Antibody side chains at a helical face of LldR

A glutamate stood out on a helical face of the target, the DNA-binding transcriptional repressor LldR. In the starting antibody Fv, the third heavy-chain loop surrounded it with an aromatic ring, hydrogen bonds and a salt bridge.

Target sequence: MLIEGEMAYLAAERWAPDDMARLETALANMSREEDELGTVDEDLAFRAAIVAASHNKMGIAVYASKMPSIRIGMNMQRGVYKLLPKSRKPQGLKEHRAILDLIRDRKAAEVRDAIYNHISYFHSDLRRYG

Starting Fv: VH: EVQLVESGGGLVQPGGSLRLSCAASGYRIRNVQSHWVRQAPGKGLEWVGMIDPFESTTRFNPNFKDRFTISADTSKNTAYLQMNSLRAEDTAVYYCATAFPSSKLFRYWGQGTLVTVSS VL: DIQMTQSPSSLSASVGDRVTITCKSSQSLYSSSSRLNYLAWYQQKPGKAPKLLIYWANYLQSGVPSRFSGSGSGTDFTLTISSLQPEDFATYYCQQGYDTPWTFGQGTKVEIK

The two are predicted to dock like this:
């Protein structure tokens, strides 16, 4: 989603130590196996930590207002992924570690691009249901 | 709540072997690095090594001359330190500790398990 | 390997004293990409595991009293306790996370005078 990419850009520019600690905690808490269900809340916590690290009050407020819709979309995405061949399922933990490293190193443009590329699989698979 | 619990310490004779366990709860060891740090009686802290299960990498302090290996069982959320060819100077409290690749510090520590190597 | 040298090895102080411990690394701990110094300070009491006090040279860990502070950059770092309390009598360690093997200073024991 476009807002998440821009929030990650700002997070890379603006993060403070408490933000990085929250990002690390969110990553460490993710349960991730190829076929494991129920990672919506953990993934959402990581995305919310990025948005909070942007320190953009309007972006944070907009993200919060969209939280119910984002949760629904993530649940639908996981339903679609159960139907996909194993080779086409996303590698979310690897992508999240890469995103966190880009934010830590203040690679603002690169993390925005990584978020936009990450989003592409979300749209192509969910279009059939939504 | 994060907890790390070491086990497997005890008395062993020189040349013997022990395997230490570090059972983690409150986070997934697959997502971070598990480290071993030891402290001989009355001495300072010494880094032993680490495993990163996500990247499938290990690193060791060269002082142990390949006598130690580190492994992890992510399904049990447990890291292991295998110690072989033990010597008296390996007598120490062995801690497991968690490090995040991004922050490069030991945020969570267990309470330690004592290994005594004596004849 | 990056060597870490703490000074002093021990000190005696009274409650209320200002205490300063230094840590010197054999190489710079500063990363230009993250703009951080990868230096942490730990407190250890007898029979207990170390406890993180300060990370990235000068950032206070959550729940640690504000009388603890860290300063320094590159190769020279300082831990300061502005007004020593009875619970602060312990051994303090610095640790570098810049490059493996990660290494610790030899420790500084703070004792009651």
């Amino acid at each position: 989603m476009l807002i998440e990419g821009e929030m990650a850009y700002l997070a890379a520019e603006r993060w403070a130590p408490d933000d990085m600690a929250r990002l690390e905690t969110a990553l460490a808490n993710m349960s991730r196996e190829e076929d494991e269900l129920g990672t919506v809340d953990e993934d959402l916590a990581f995305r919310a930590a990025i948005v909070a690290a942007s320190h953009n009050k309007m972006g944070i407020a907009v993200y919060a207002s969209k939280m119910p819709s984002i949760r629904i979309g993530m649940n639908m995405q996981r339903g679609v992924y159960k139907l996909l061949p194993k080779s086409r399922k996303p590698q979310g933990l690897k992508e999240h570690r890469a995103i966190l490293d880009l934010i830590r190193d203040r690679k603002a443009a690169e993390v925005r691009d990584a978020i936009y590329n990450h989003i592409s699989y979300f749209h192509s698979d969910l279009r059939r249901y939504g | 709540e994060v907890q790390l619990v070491e086990s497997g310490g005890g008395l062993v004779q020189p040349g013997g072997s022990l395997r230490l366990s570090c059972a983690a709860s409150g986070y997934r060891i697959r997502n971070v690095q598990s480290h071993w740090v030891r402290q001989a009686p009355g001495k300072g802290l010494e880094w032993v090594g680490m495993i990163d299960p996500f990247e499938s990498t290990t690193r060791f302090n060269p002082n142990f001359k390949d006598r130690f290996t580190i492994s992890a069982d992510t399904s049990k959320n447990t890291a292991y330190l295998q110690m072989n060819s033990l010597r008296a100077e390996d007598t120490a409290v062995y801690y497991c500790a968690t490090a995040f690749p991004s922050s490069k510090l030991f945020r969570y520590w267990g309470q330690g398990t004592l290994v005594t190597v004596s004849s | 390997d990056i060597q870490m040298t703490q000074s002093p090895s021990s000190l005696s102080a009274s409650v209320g004293d200002r205490v300063t411990i230094t840590c010197k690394s054999s190489q710079s701990l500063y990363s230009s990409s993250s703009r951080l110094n990868y230096l942490a300070w730990y407190q250890q009491k007898p029979g207990k595991a170390p406890k993180l006090l300060i990370y990235w040279a000068n950032y206070l860990q959550s729940g640690v009293p504000s009388r603890f502070s860290g300063s320094g950059s590159g190769t020279d770092f300082t831990l300061t306790i502005s007004s020593l309390q009875p619970e602060d009598f312990a051994t303090y360690y610095c640790q570098q996370g810049y490059d493996t093997p990660w290494t610790f200073g030899q420790g500084t024991k703070v004792e009651i005078k």

Numbering ran sequentially along each chain. All structures and outcomes here were computed predictions, and none was confirmed by experiment.

The first mutant paired heavy-chain R30D and N31W. Arg30 had hydrogen-bonded to the backbone of target Arg32, and Asn31 to that of target Leu27 and Met30. The predicted outcome for engagement of the target was a loss. The mutant could not be placed reliably, so its contacts offered no explanation.

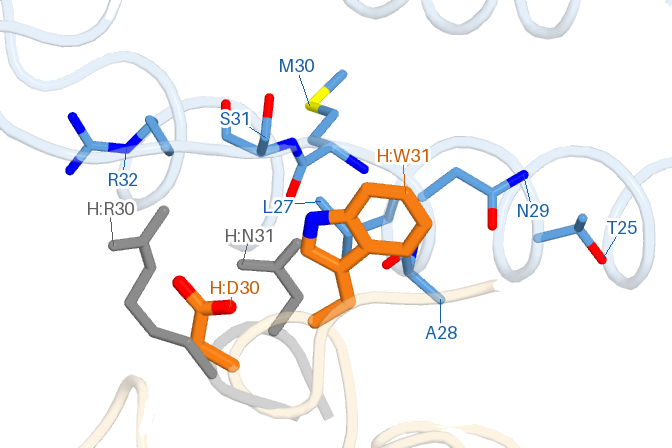
Heavy-chain N31W and R30D are overlaid on the earlier pose, with old side chains gray, new ones orange, and target residues, including Leu27, Met30 and Arg32, blue. Dashes in these pictures mark polar contacts in a single prediction; the text counts only contacts that most of the models share.

Next came heavy-chain R30I with light-chain Y59H. Besides its backbone bond, Arg30 had rested against target Arg32 and Glu33, while Tyr59 had covered target Pro17. Under these swaps, predicted binding was better, and both entered the running best. Ile30 lay against target Arg32 and Leu93, and His59 kept Pro17 while hydrogen-bonding to target Asp18. Heavy-chain Ser102 lost a bond to target Glu24, and light-chain Tyr55 loosened from Pro17. The new nonpolar contact or the histidine bond may have outweighed those losses.

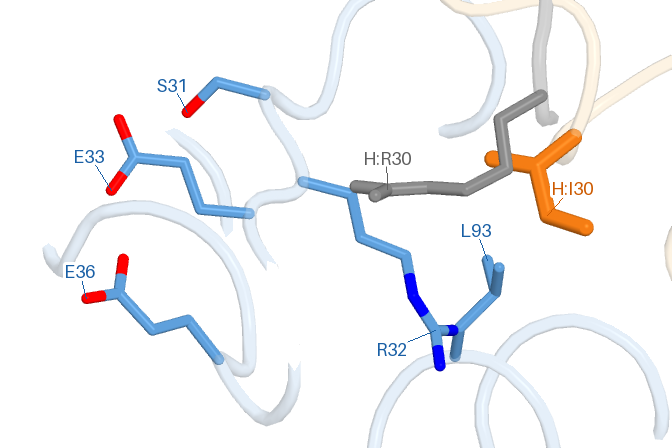
Heavy-chain R30I is shown with target Arg32, Glu33 and Leu93.

Heavy-chain S102P was tried with light-chain Y55F. Ser102 had bonded through its backbone to target Glu24, and Tyr55 had only grazed target Pro17 and Ala21. Placed in the running best, the pair seemed unfavorable to predicted binding. No dependable pose emerged, but proline lacks an amide hydrogen and may have broken the backbone bond.

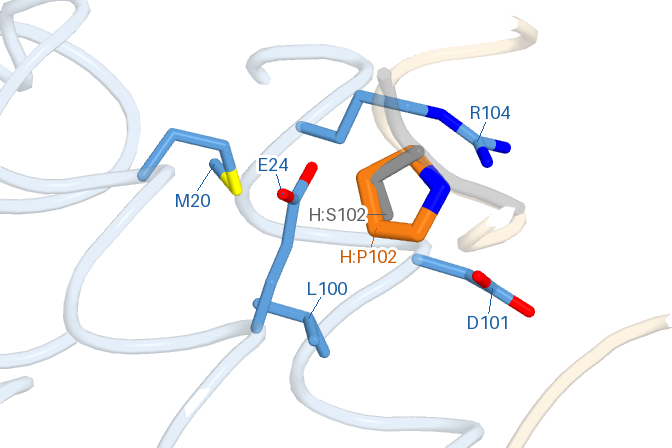
Heavy-chain S102P is shown with target Met20, Glu24 and Arg104.

Heavy-chain N31L and F54W came with light-chain S33R. Asn31 had bonded to the target backbone, Phe54 had lain on target Leu93, Lys94 and Arg97, and Ser33 had brushed target Arg104 through Arg106. The computed outcome was a large loss. The pose was uncertain, though leucine could not have reproduced the asparagine's side-chain hydrogen bonds.

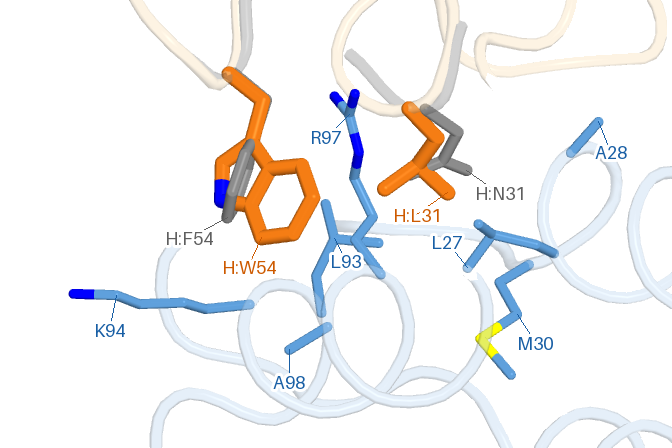
Heavy-chain F54W and N31L are overlaid on the earlier pose near target Leu27, Leu93 and Arg97.

Heavy-chain F54Y and S102N altered the ring beside target Leu93 and the serine touching target Glu24 and Arg104. Under these swaps, modelled binding was far better, and both were carried forward. Tyr54 kept target Leu93 and Lys94 and hydrogen-bonded to Glu36. Asn102 met target Leu100, bonded to Asp101 and made a backbone bond with Arg104. Elsewhere, heavy-chain Asn31 gained target Arg32 as heavy-chain Ile30 left it, and light-chain Leu36 reached target Arg104. The added polar contacts probably helped, but neither swap was tested alone.

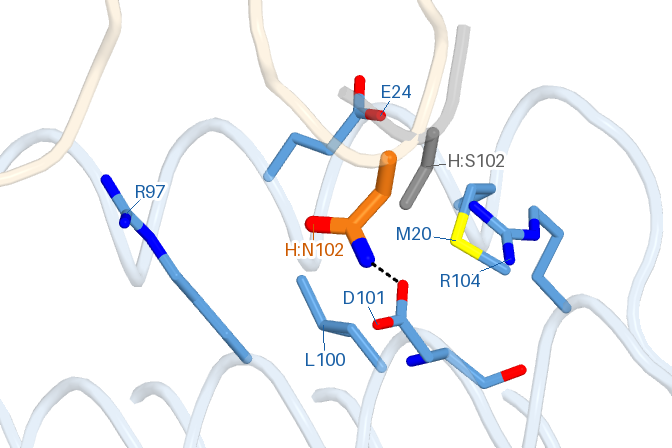
Heavy-chain S102N is shown with target Leu100, Asp101 and Arg104.

Heavy-chain Y27W and R28P were joined by light-chain S33P. Tyr27 had leaned on target Ala28, Arg28 had paired backbones with that alanine and formed a salt bridge with target Glu33, and Ser33 had skimmed target Asp105. In the running best, this combination seemed strongly unfavorable to predicted binding. Its placement was unresolved, but a proline at heavy-chain 28 may have disrupted the backbone pairing.

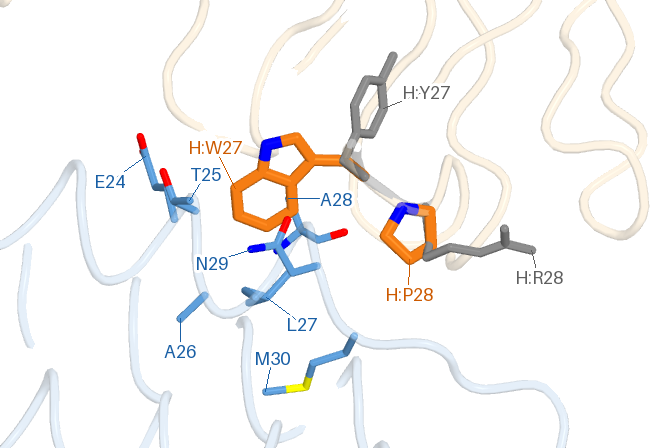
Heavy-chain R28P and Y27W are overlaid on the earlier pose near target Leu27, Ala28 and Asn29.

Heavy-chain Y27T and N102Y replaced the ring on target Ala28 and the amide bonded to target Asp101. The predicted outcome for engagement was a large loss. Thr27 bonded to the Ala28 backbone, and Tyr102 spread over target Glu24, Leu27, Leu100, Asp101 and Arg104 without the asparagine's hydrogen bonds. Contacts elsewhere with target Met30, Arg97 and Arg104 disappeared, suggesting that the changes in bulk had shifted neighboring loops.

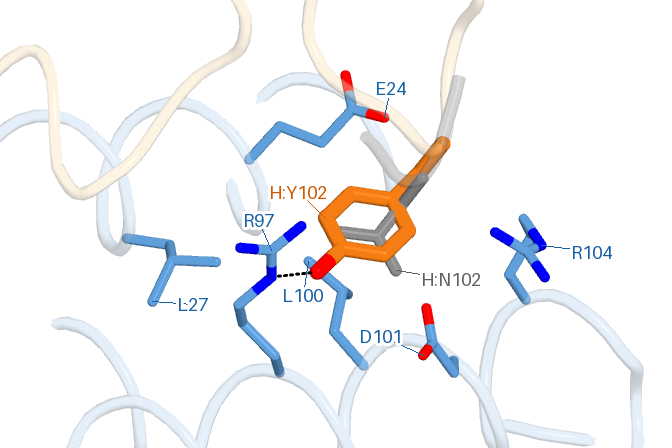
Heavy-chain N102Y is shown with target Glu24, Leu100 and Asp101.

Heavy-chain R28K accompanied light-chain S33N. Arg28 had engaged target Ala28, Met30, Ser31 and Glu33, whereas Ser33 had hardly reached the target. Under these swaps, predicted binding was essentially unaffected, and neither was kept. Lys28 retained the backbone bond and Ser31 but gave up Met30 and the salt bridge, which therefore appeared dispensable.

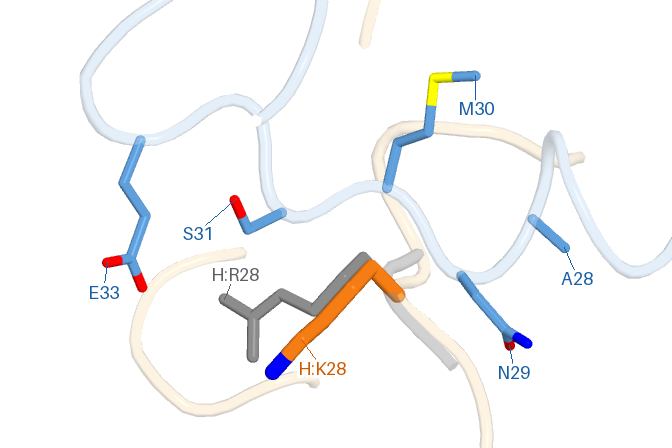
Heavy-chain R28K is shown with target Ala28, Ser31 and Glu33.

Another mutant carried heavy-chain Y54W, F100N and N102E. Tyr54 had bonded to target Glu36, Phe100 had covered target Glu24 and Ala28, and Asn102 had bonded to target Asp101. The set seemed highly unfavorable to computed binding. Without a trustworthy pose the cause stayed open, though removing a ring and bringing an acid near Glu24 and Asp101 were plausible costs.

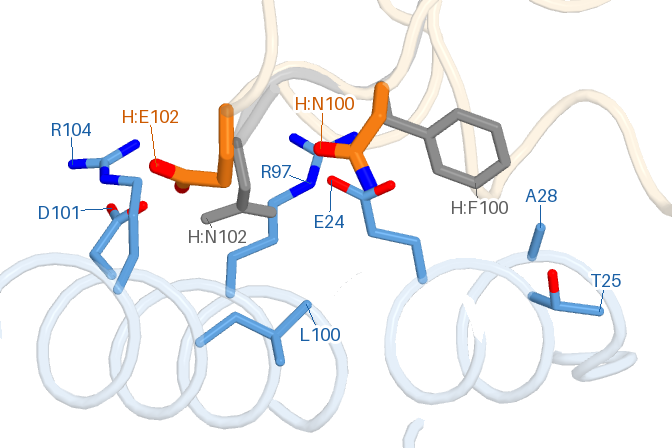
Heavy-chain N102E and F100N are overlaid on the earlier pose near target Glu24, Ala28 and Asp101.

Heavy-chain Y54G and P101G followed. Tyr54 had touched target Glu36, Leu93 and Lys94, and Pro101 had just reached target Arg97 and Arg104. The modelled outcome was a large loss. No clear pose was found, and either lost packing or a more flexible backbone could have been responsible.

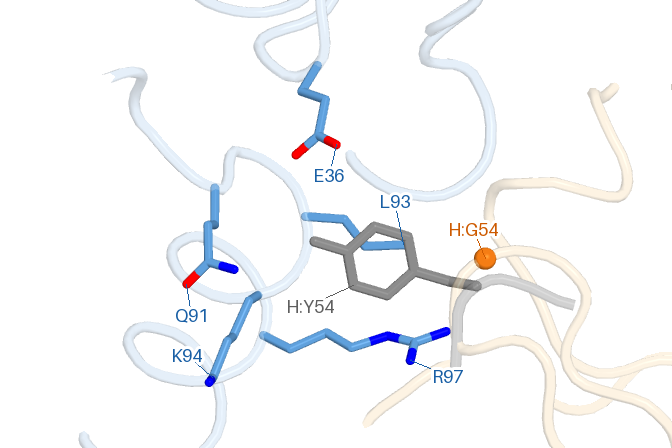
Heavy-chain Y54G is overlaid on the earlier pose near target Glu36, Leu93 and Lys94.

Heavy-chain E55Y and R107M changed salt-bridge partners of target Arg97 and Glu24, respectively. Under these swaps, binding was expected to be far worse. The geometry was uncertain, but neither neutral replacement could preserve a charge pair, a likely reason for the decline.

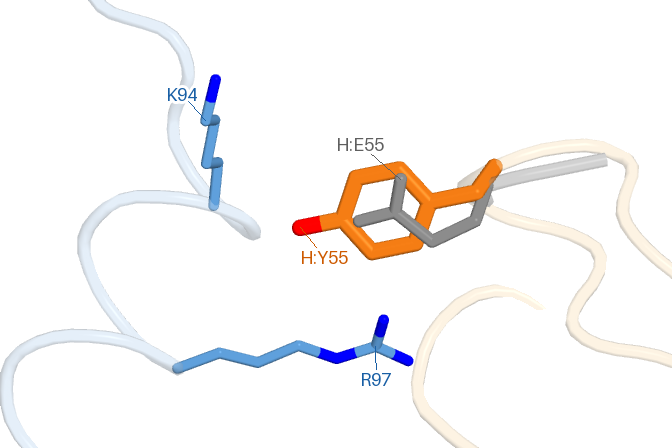
Heavy-chain E55Y is overlaid on the earlier pose near target Lys94 and Arg97.

Heavy-chain R28W was combined with N31Q. Arg28 had spanned target Ala28 to Glu33, and Asn31 had hydrogen-bonded to target Leu27, Ala28, Met30, Arg32 and Arg97. In the running best, the pair seemed very unfavorable to predicted binding. It gave no settled pose. Glutamine's extra carbon may have carried the amide out of register, although the bulky tryptophan could also have interfered.

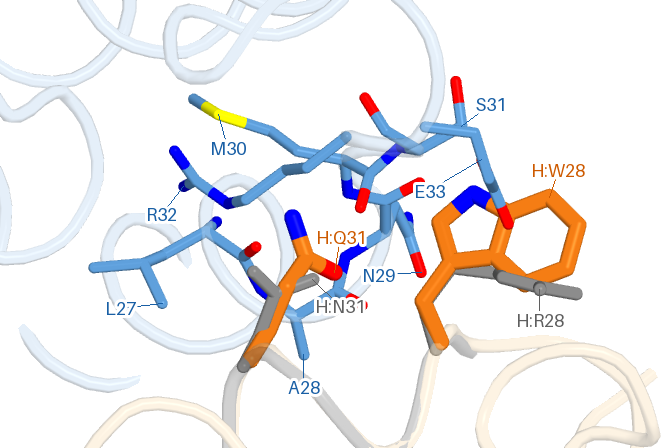
Heavy-chain N31Q and R28W are overlaid on the earlier pose near target Ala28, Met30 and Arg32.

Heavy-chain S56G, N102T and L105I came together. Only Asn102 had made steady contact, with target Leu100, Asp101 and Arg104. The predicted outcome for engagement was an improvement, and all three joined the running best. Thr102 nestled against target Met20 and Arg104, keeping the backbone bond but losing the Asp101 bond. Its methyl group may have suited that partly nonpolar spot, though Gly56 and Ile105, still off the target, could have helped by shaping their loops.

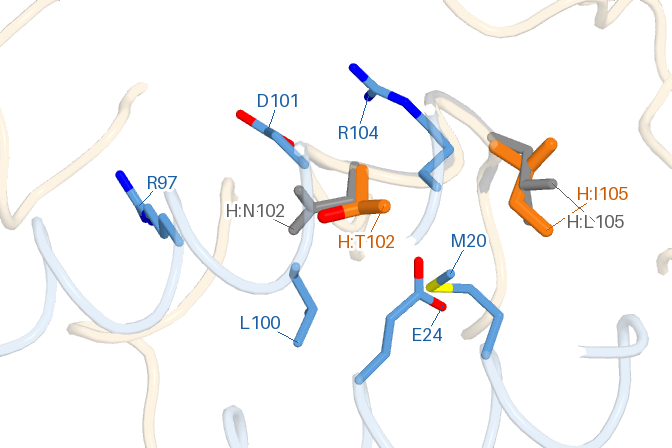
Heavy-chain N102T and L105I are shown with target Met20, Asp101 and Arg104.

Heavy-chain Y54G returned, now with K104R. Tyr54 had rested on target Glu36, Leu93 and Lys94, by this point without its hydrogen bond, and heavy-chain Lys104 had grazed target Arg104. Under these swaps, computed binding was about the same, and the running best stood. Gly54 scarcely reached Leu93, and the new arginine sat near the like-charged target Arg104. The ring thus looked dispensable here, casting suspicion on P101G in the earlier glycine pair, although the backgrounds differed.

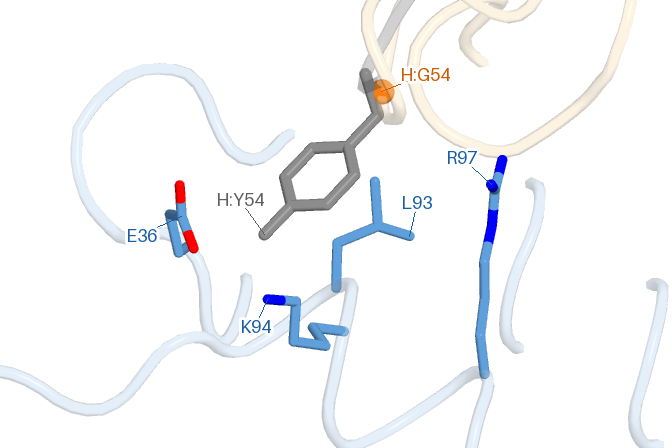
Heavy-chain Y54G is shown with target Glu36, Leu93 and Lys94.

Heavy-chain K104R was also paired with light-chain Y98Q. The lysine had lightly touched target Arg104, and Tyr98 had lacked any steady contact. The pair seemed inconsequential for predicted binding and was not retained. Gln98 stayed off the target, and the two arginines again lay close. Regained contacts, including a bond from heavy-chain Thr102 to target Asp101, may have offset any repulsion.

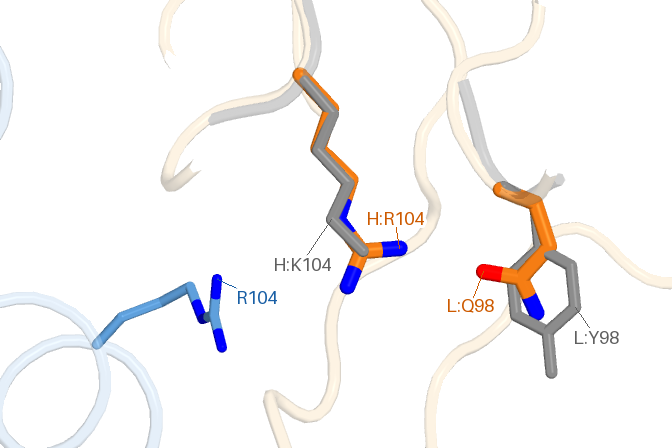
Heavy-chain K104R and light-chain Y98Q are shown with target Arg104.

Heavy-chain Y54D and S103Y were tried with light-chain Y38W. Tyr54 had lain beside target Glu36, Ser103 had held target Glu24 through backbone and side chain, and Tyr38 had brushed target Arg104. The predicted outcome was a large loss. The pose could not be established, but crowding at Glu24 or repulsion from Glu36 may have contributed.

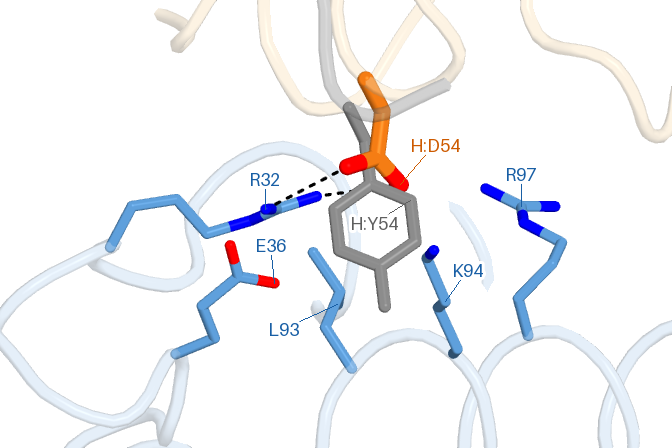
Heavy-chain Y54D is shown with target Glu36, Leu93 and Lys94.

The best design overall was the thirteenth mutant, predicted to bind far better than the start, with a confidently modelled interface. It carried heavy-chain R30I, F54Y, S56G, S102T and L105I, and light-chain Y59H.

Final Fv: VH: EVQLVESGGGLVQPGGSLRLSCAASGYRIINVQSHWVRQAPGKGLEWVGMIDPYEGTTRFNPNFKDRFTISADTSKNTAYLQMNSLRAEDTAVYYCATAFPTSKIFRYWGQGTLVTVSS VL: DIQMTQSPSSLSASVGDRVTITCKSSQSLYSSSSRLNYLAWYQQKPGKAPKLLIYWANHLQSGVPSRFSGSGSGTDFTLTISSLQPEDFATYYCQQGYDTPWTFGQGTKVEIK

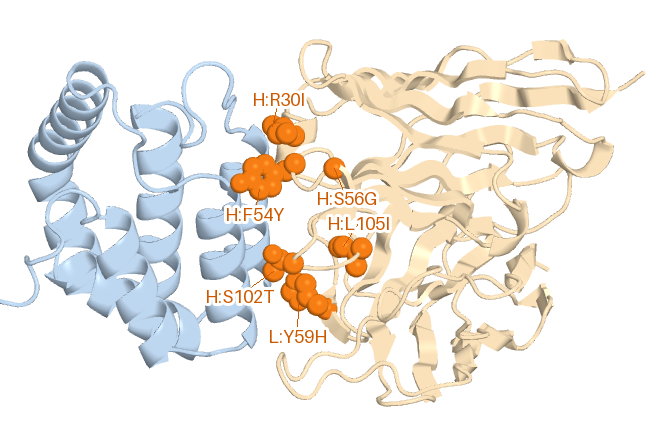
The whole final complex is shown with the target pale blue, the binder pale orange, and side chains that differ from the start as orange spheres.

The predictions favored a binder that surrounded target Glu24 with a ring, a small hydroxyl and a positive charge, supplied by heavy-chain Phe100, Ser103 and Arg107. They also favored the short amide of heavy-chain Asn31 against the target backbone, and arginine or lysine at heavy-chain 28, pairing backbones with target Ala28. Heavy-chain 102 did best with a compact, neutral polar residue, threonine or asparagine. Heavy-chain Asp52 on target Arg97 and light-chain Trp56 on target Trp15, Pro17 and Met20 persisted but were never varied, while the ring at heavy-chain 54 appeared optional in the final setting.

The predictions disfavored mutants with proline at heavy-chain 28 or 102, larger residues at 31 or 103, tyrosine or glutamate at 102, glycine at 101, or the charges at 55 and 107 removed together. Each of these swaps came with others, so these cautions remained inferences.